# Tuning a minibinder against a bacterial GAF domain-containing protein

The most distinctive residue at this site is an aspartate on a short loop between two strands, offering a binder both a negative charge and a backbone hydrogen bond. It belongs to our target, a bacterial GAF domain-containing protein. All structures and binding effects here are computed predictions, not measurements.

Target sequence: MISLSPTSITSRLPLGDFRARCQALCEALRTAHPQYDWIGLYWVDGDHLVLGPWTGDEPTEHTRIPIAQGICGAAVREDQTIIVDDVHSDPRYLSCFVSTRSEIVVPIYADGLVIGEIDIDGKNVKDFDASDQKFLEAIAEFIGREWPGRW

Starting 92-residue minibinder: MISEEEFMRATERALERALGLPPTDEAVREAFAEPFQYLTEKEIRRVIKAVKRIIELHQAGDREQVERRARLLALAMRGAYAKAKRREAARQ

That aspartate, target Asp111, forms a salt bridge with binder Arg69 and a backbone hydrogen bond with binder Ala50. The target also presents a hydrophobic patch at Val44 and Leu113, a charged stretch from Arg77 to Asp79, and a loop carrying Trp147, Gly149 and Arg150. The binder meets this site with helices 3 and 4. Each variant is built on, and compared with, the parent sequence, meaning the best design so far.

## 1. R53Q

With R53Q in place, the binder is predicted to bind worse. On binder helix 3, Arg53 only grazes target Asp111, whereas glutamine settles against it. Closer contact apparently does not make up for removing a positive charge near that carboxylate.

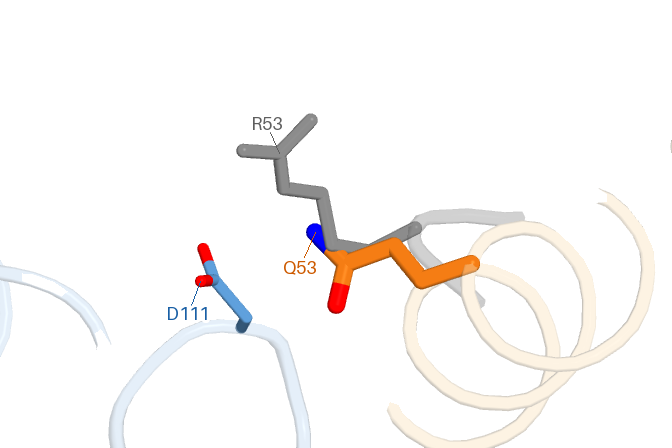
R53Q beside target Asp111, with the old side chain in gray, the new one in orange and target residues in blue. In every panel, a dashed line is a polar contact in that particular model; the text goes by what most predictions agree on, which may be fewer bonds.

## 2. L72Q

One would expect the L72Q variant to bind far more weakly than the parent sequence. Leu72, on binder helix 4, lies against target Val44 and Leu113. Glutamine keeps only the Leu113 contact, and binder Arg69 leaves target Trp147. The likely problem is a polar amide on a greasy surface that cannot satisfy its hydrogen bonds.

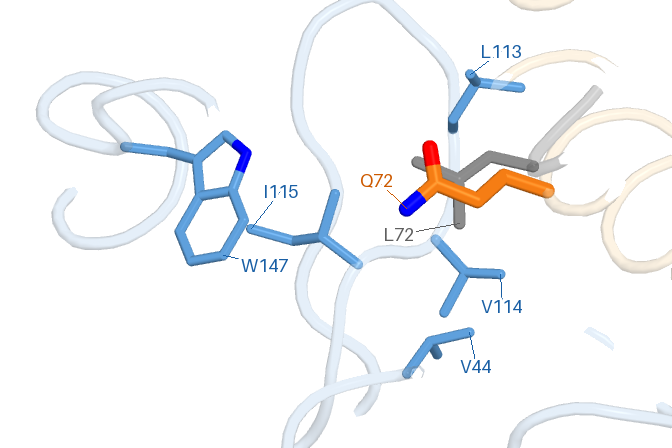
L72Q with target Val44, Leu113 and Trp147.

## 3. Q65Y

When Q65Y is introduced, the modelled complex is weaker. Gln65 on binder helix 4 skims target Gly149 and Arg150, while tyrosine rests against Arg150 and hydrogen-bonds to it. These added contacts do not explain the decline.

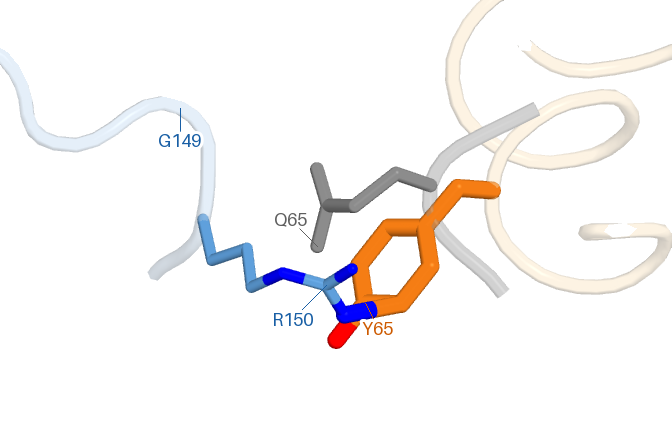
Q65Y near target Gly149 and Arg150.

## 4. R46Q

Under R46Q, the interface is predicted to become neither stronger nor weaker, so the parent sequence stands. Binder helix 3 gives up Arg46's salt bridge to target Asp79 and its packing against target Tyr109, and binder Arg69 loses packing too. Gains elsewhere may compensate: binder Arg53 pairs with target Asp111, and binder Gln65 and Arg68 engage target Gly149.

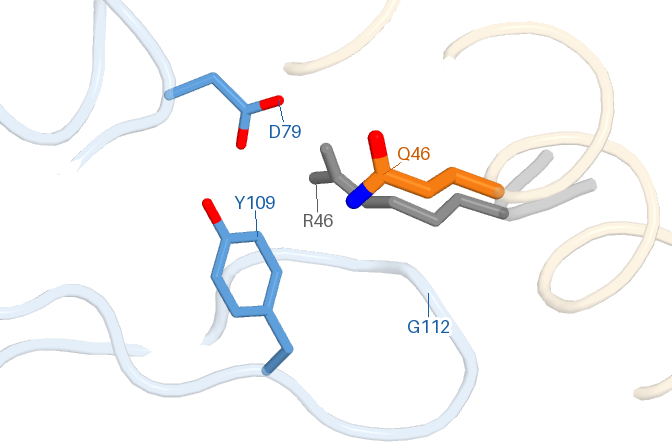
R46Q with target Asp79, Tyr109 and Gly112.

## 5. L75M/K83R

L75M/K83R seems to help predicted binding, and this variant becomes the parent sequence. On binder helix 4, Met75 keeps leucine's contacts with target Val44 and Val76 but not Ile67. Binder Arg83 lies along target Glu78 and Asp79 as lysine does, adding a salt bridge to Asp79 and a hydrogen bond to the target's Arg77 backbone. Binder Gln65 and Arg68 also engage the target's Gly149 loop.

Arginine's broad guanidinium group can reach several acceptors at once, which makes it an attractive explanation, but neither mutation is tested alone.

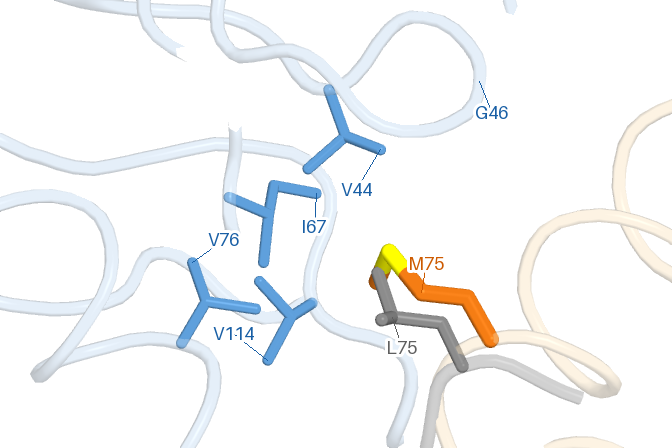
L75M with target Val44, Ile67 and Val76.

## 6. E64K/R83N

With E64K/R83N in place, predicted binding is far worse. Binder position 64, on helix 4, has no lasting target contact before or after. The short, neutral Asn83 loses arginine's hold on target Arg77 through Asp79, and binder Arg86 loses a salt bridge to target Glu78. That points toward position 83, although the charge reversal at 64 could contribute.

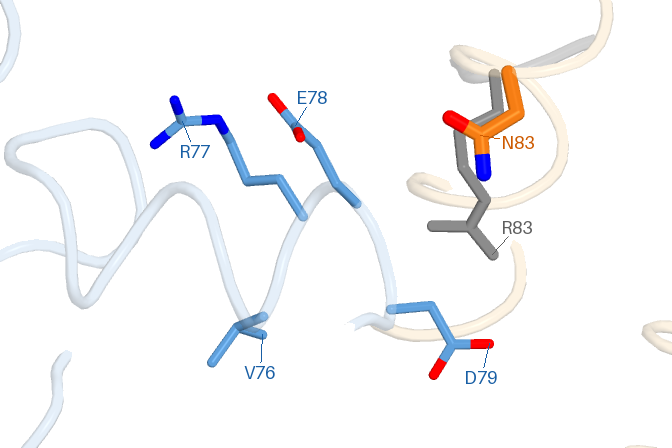
R83N beside target Arg77, Glu78 and Asp79.

## 7. Q65E/R69Y

One would expect Q65E/R69Y to bind much more weakly than the parent sequence. Binder Glu65 loses glutamine's hydrogen bond to the target's Gly149 backbone. Binder Tyr69, also on helix 4, still touches target Leu113 but replaces the salt bridge to target Asp111 with a hydrogen bond. Either loss could matter, and both mutations make the binder more negative near an acidic site.

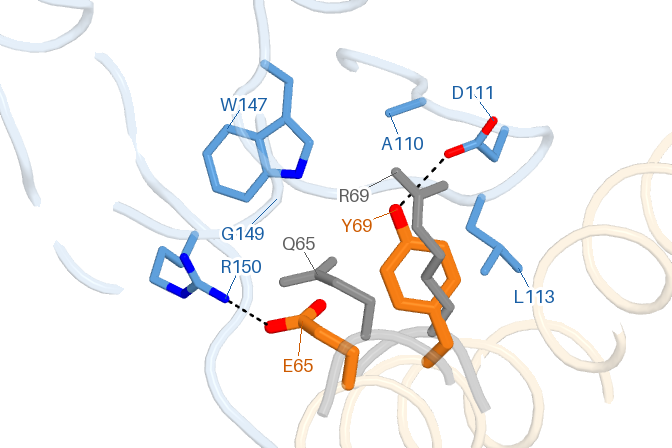
Q65E/R69Y with target Asp111, Leu113, Gly149 and Arg150.

## 8. R46P

When R46P is introduced, the computed complex is far weaker. Binder Pro46 touches only target Gly112, abandoning Asp79 and Tyr109, and binder Arg83 also loses target Glu78 and Asp79. Proline lacks the backbone NH that a helix uses for hydrogen bonding, so it may distort helix 3 and unsettle the wider interface.

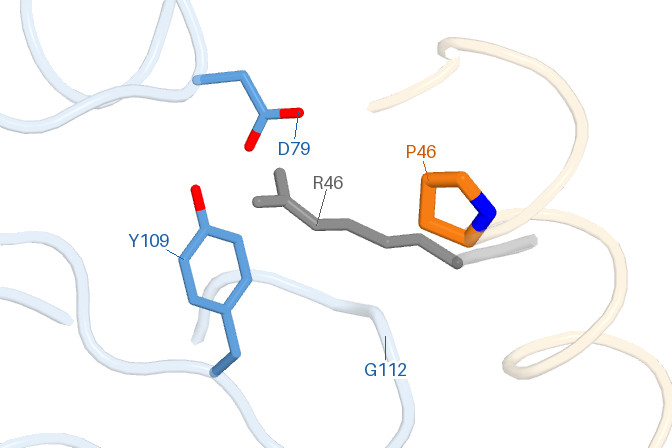
R46P near target Asp79, Tyr109 and Gly112.

## 9. R46H/R83M

Under R46H/R83M, the interface is expected to become much weaker. Binder His46 keeps contact with target Tyr109 but forms no salt bridge, and binder Met83 makes no sustained target contact. Target Asp79 thus loses its arginine partners together, a plausible cause, though the cost cannot be divided between the mutations.

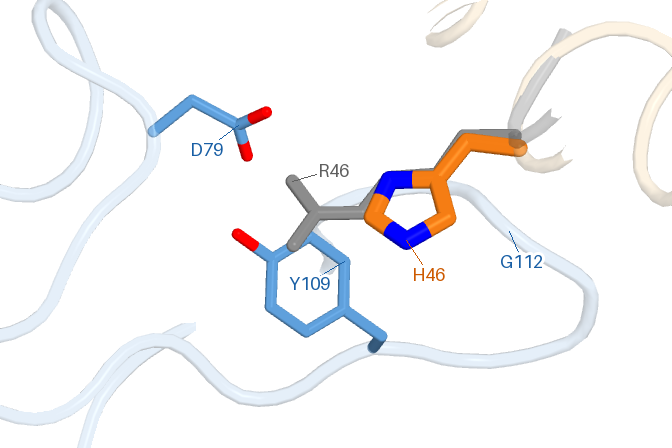
R46H with target Asp79, Tyr109 and Gly112.

## 10. G79H

G79H seems to help binding in the prediction and joins L75M/K83R in the parent sequence. Gly79 on binder helix 4 has no side chain and hardly reaches target Arg77. Histidine rests against that arginine, so its ring probably fills space that glycine leaves empty. Replacing a flexible glycine may also steady the helix.

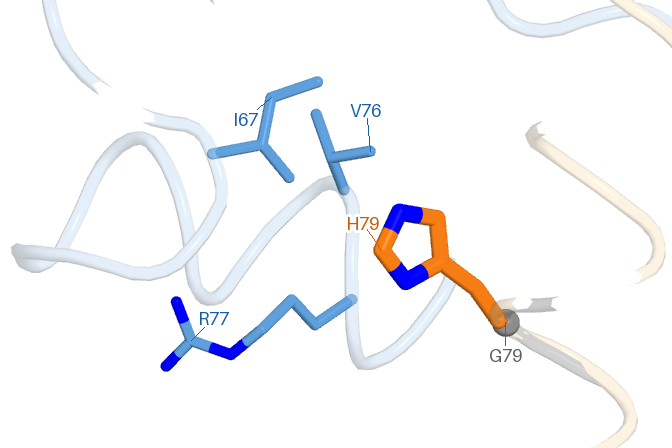
G79H beside target Ile67, Val76 and Arg77.

## 11. E64D/R68K

With E64D/R68K in place, predicted binding is about the same, and the pair is not kept. The shorter binder Asp64 loses the salt bridge that Glu64 now makes with target Arg150. Binder Lys68, a turn along helix 4, retains target Trp147 and the Gly149 backbone bond but no longer crowds Arg150 with positive charge. A lost attraction and a relieved repulsion may cancel.

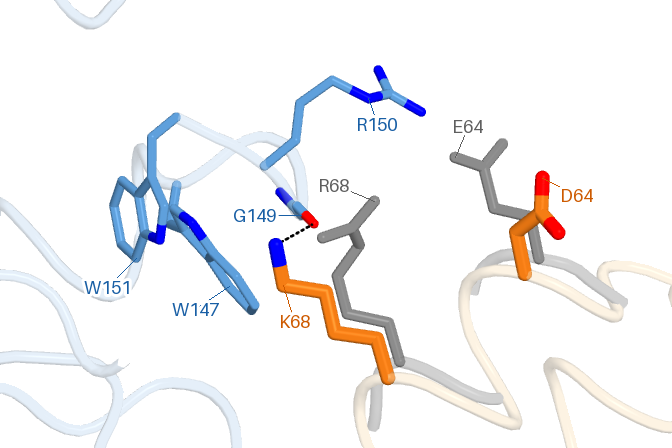
E64D/R68K with target Trp147, Gly149 and Arg150.

## 12. R68N/R83E

One would expect R68N/R83E to bind far more weakly than the parent sequence. Binder Asn68 keeps the bond to the target's Gly149 backbone but loses Trp147 and Arg150. Binder Glu83 merely brushes target Arg77, and binder Gln65 and Arg86 lose polar contacts too. Repulsion between Glu83 and the target's Glu78 and Asp79 is a likely contributor, alongside the lost packing.

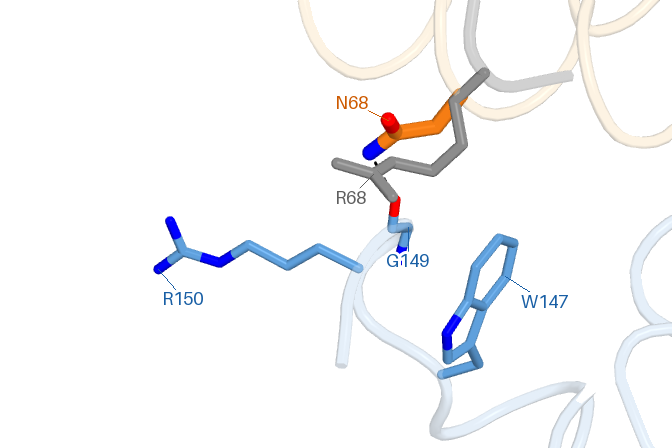
R68N near target Trp147, Gly149 and Arg150.

## 13. E64Q/M75R

When E64Q/M75R is introduced, the modelled complex is weaker. Binder Gln64 gives up the salt bridge to target Arg150. Binder Arg75 keeps target Val44, reaches Ile67 and hydrogen-bonds to the target's Gly46 backbone. Placing a charge among hydrophobic side chains may cost more than those contacts return, but the pairing leaves the cause open.

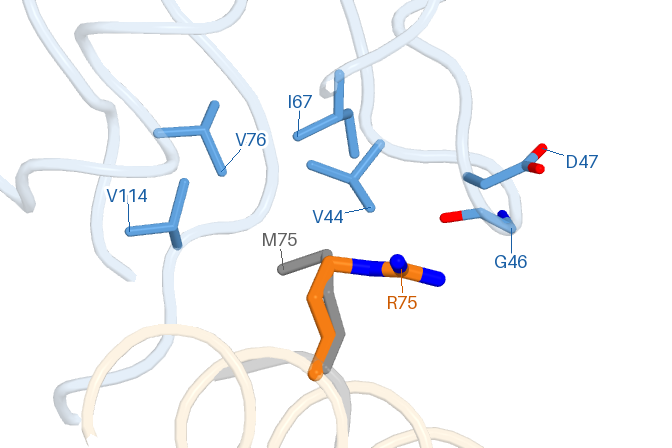
M75R with target Val44, Gly46 and Ile67.

## 14. K49Q/L73N

Under K49Q/L73N, predicted interface strength is roughly unchanged, and the parent sequence stays. Gln49 on binder helix 3 touches target Asp111 and Gly112 just as lysine does, and Asn73 on binder helix 4 still meets target Leu113. These contacts appear to make few demands on side-chain chemistry.

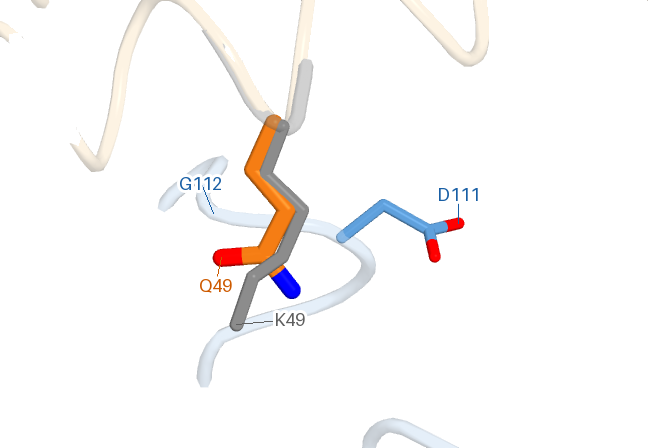
K49Q beside target Asp111 and Gly112.

## 15. R46E

R46E seems to hurt predicted binding. Binder Glu46 loses target Asp79 and Tyr109 and only grazes Gly112. Binder Lys49 also leaves target Asp111, and binder Arg68 leaves target Trp147. Since glutamine is tolerated here in the starting design, repulsion from Asp79 is a better explanation than the missing salt bridge alone.

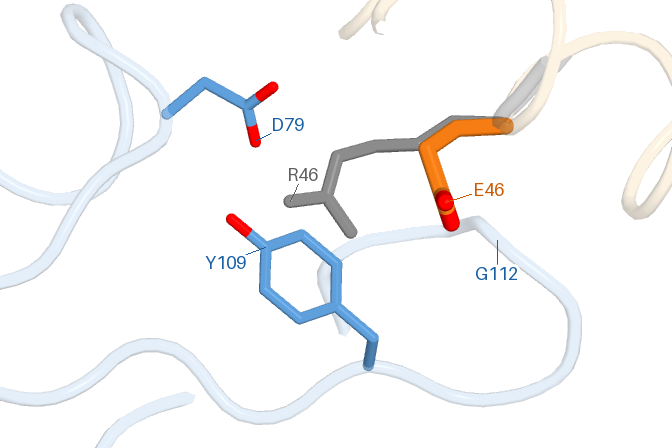
R46E with target Asp79, Tyr109 and Gly112.

## 16. R46M

With R46M in place, the binder is predicted to bind about as well as the parent sequence, which is retained. Binder Met46 lies against target Tyr109 and Gly112 as arginine does, without the salt bridge to target Asp79. Together with R46Q, this suggests that the bridge is dispensable.

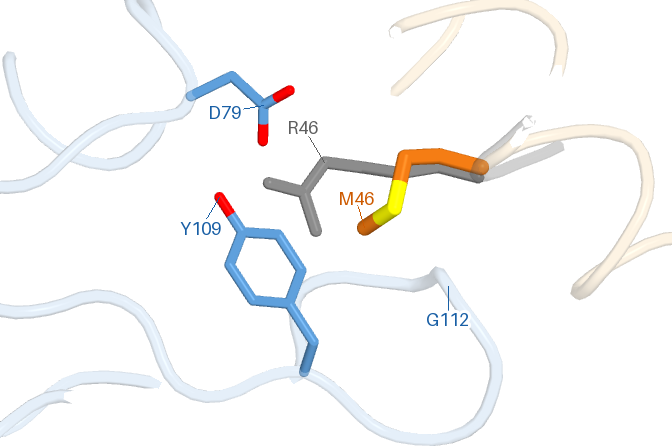
R46M near target Asp79, Tyr109 and Gly112.

## What this target wants from a binder

The best design overall carries L75M/G79H/K83R. It is predicted to bind far better than the start, with a confidently modelled interface.

Final sequence: MISEEEFMRATERALERALGLPPTDEAVREAFAEPFQYLTEKEIRRVIKAVKRIIELHQAGDREQVERRARLLAMAMRHAYARAKRREAARQ

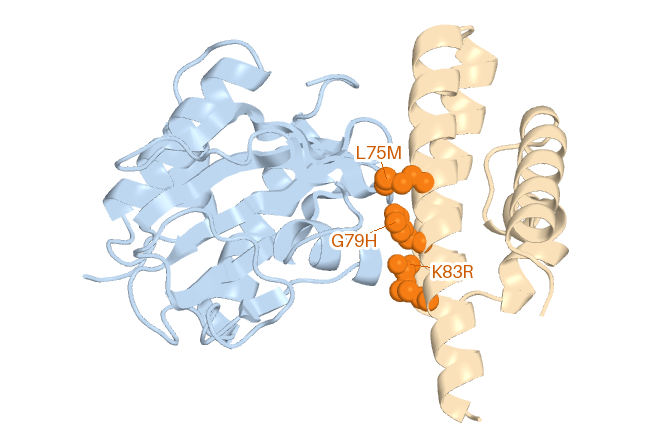
The whole final complex, with the target in pale blue, the binder in pale orange and the L75M/G79H/K83R side chains as orange spheres.

The predictions favor a hydrophobic center on binder helix 4, with Leu72 against target Val44 and Leu113 and an uncharged Met75 alongside. Along the target's Arg77 to Asp79 stretch, they favor binder His79, the only gain isolated to a single mutation, and Arg83. Every variant that replaces Arg83 fares far worse, though each carries another mutation as well.

Binder Arg53 is preferred to glutamine near target Asp111, and Arg69 looks worth keeping there, on the evidence of a paired change. Binder Ala50's backbone bond to Asp111 and Arg86's salt bridge to target Glu78 also support the modelled interface, but neither position is tested. At the target's Gly149 loop, the predictions favor binder Gln65 and a long basic side chain at 68. Binder position 46 accepts arginine, glutamine or methionine, and the pairs K49Q/L73N and E64D/R68K are tolerated.

On the binder, the predictions argue against a polar residue at 72, tyrosine at 65, proline or glutamate at 46 and, less certainly, acid at 83 or arginine at 75. They generally favor matching the target's local charge and hydrophobicity over simply adding contacts.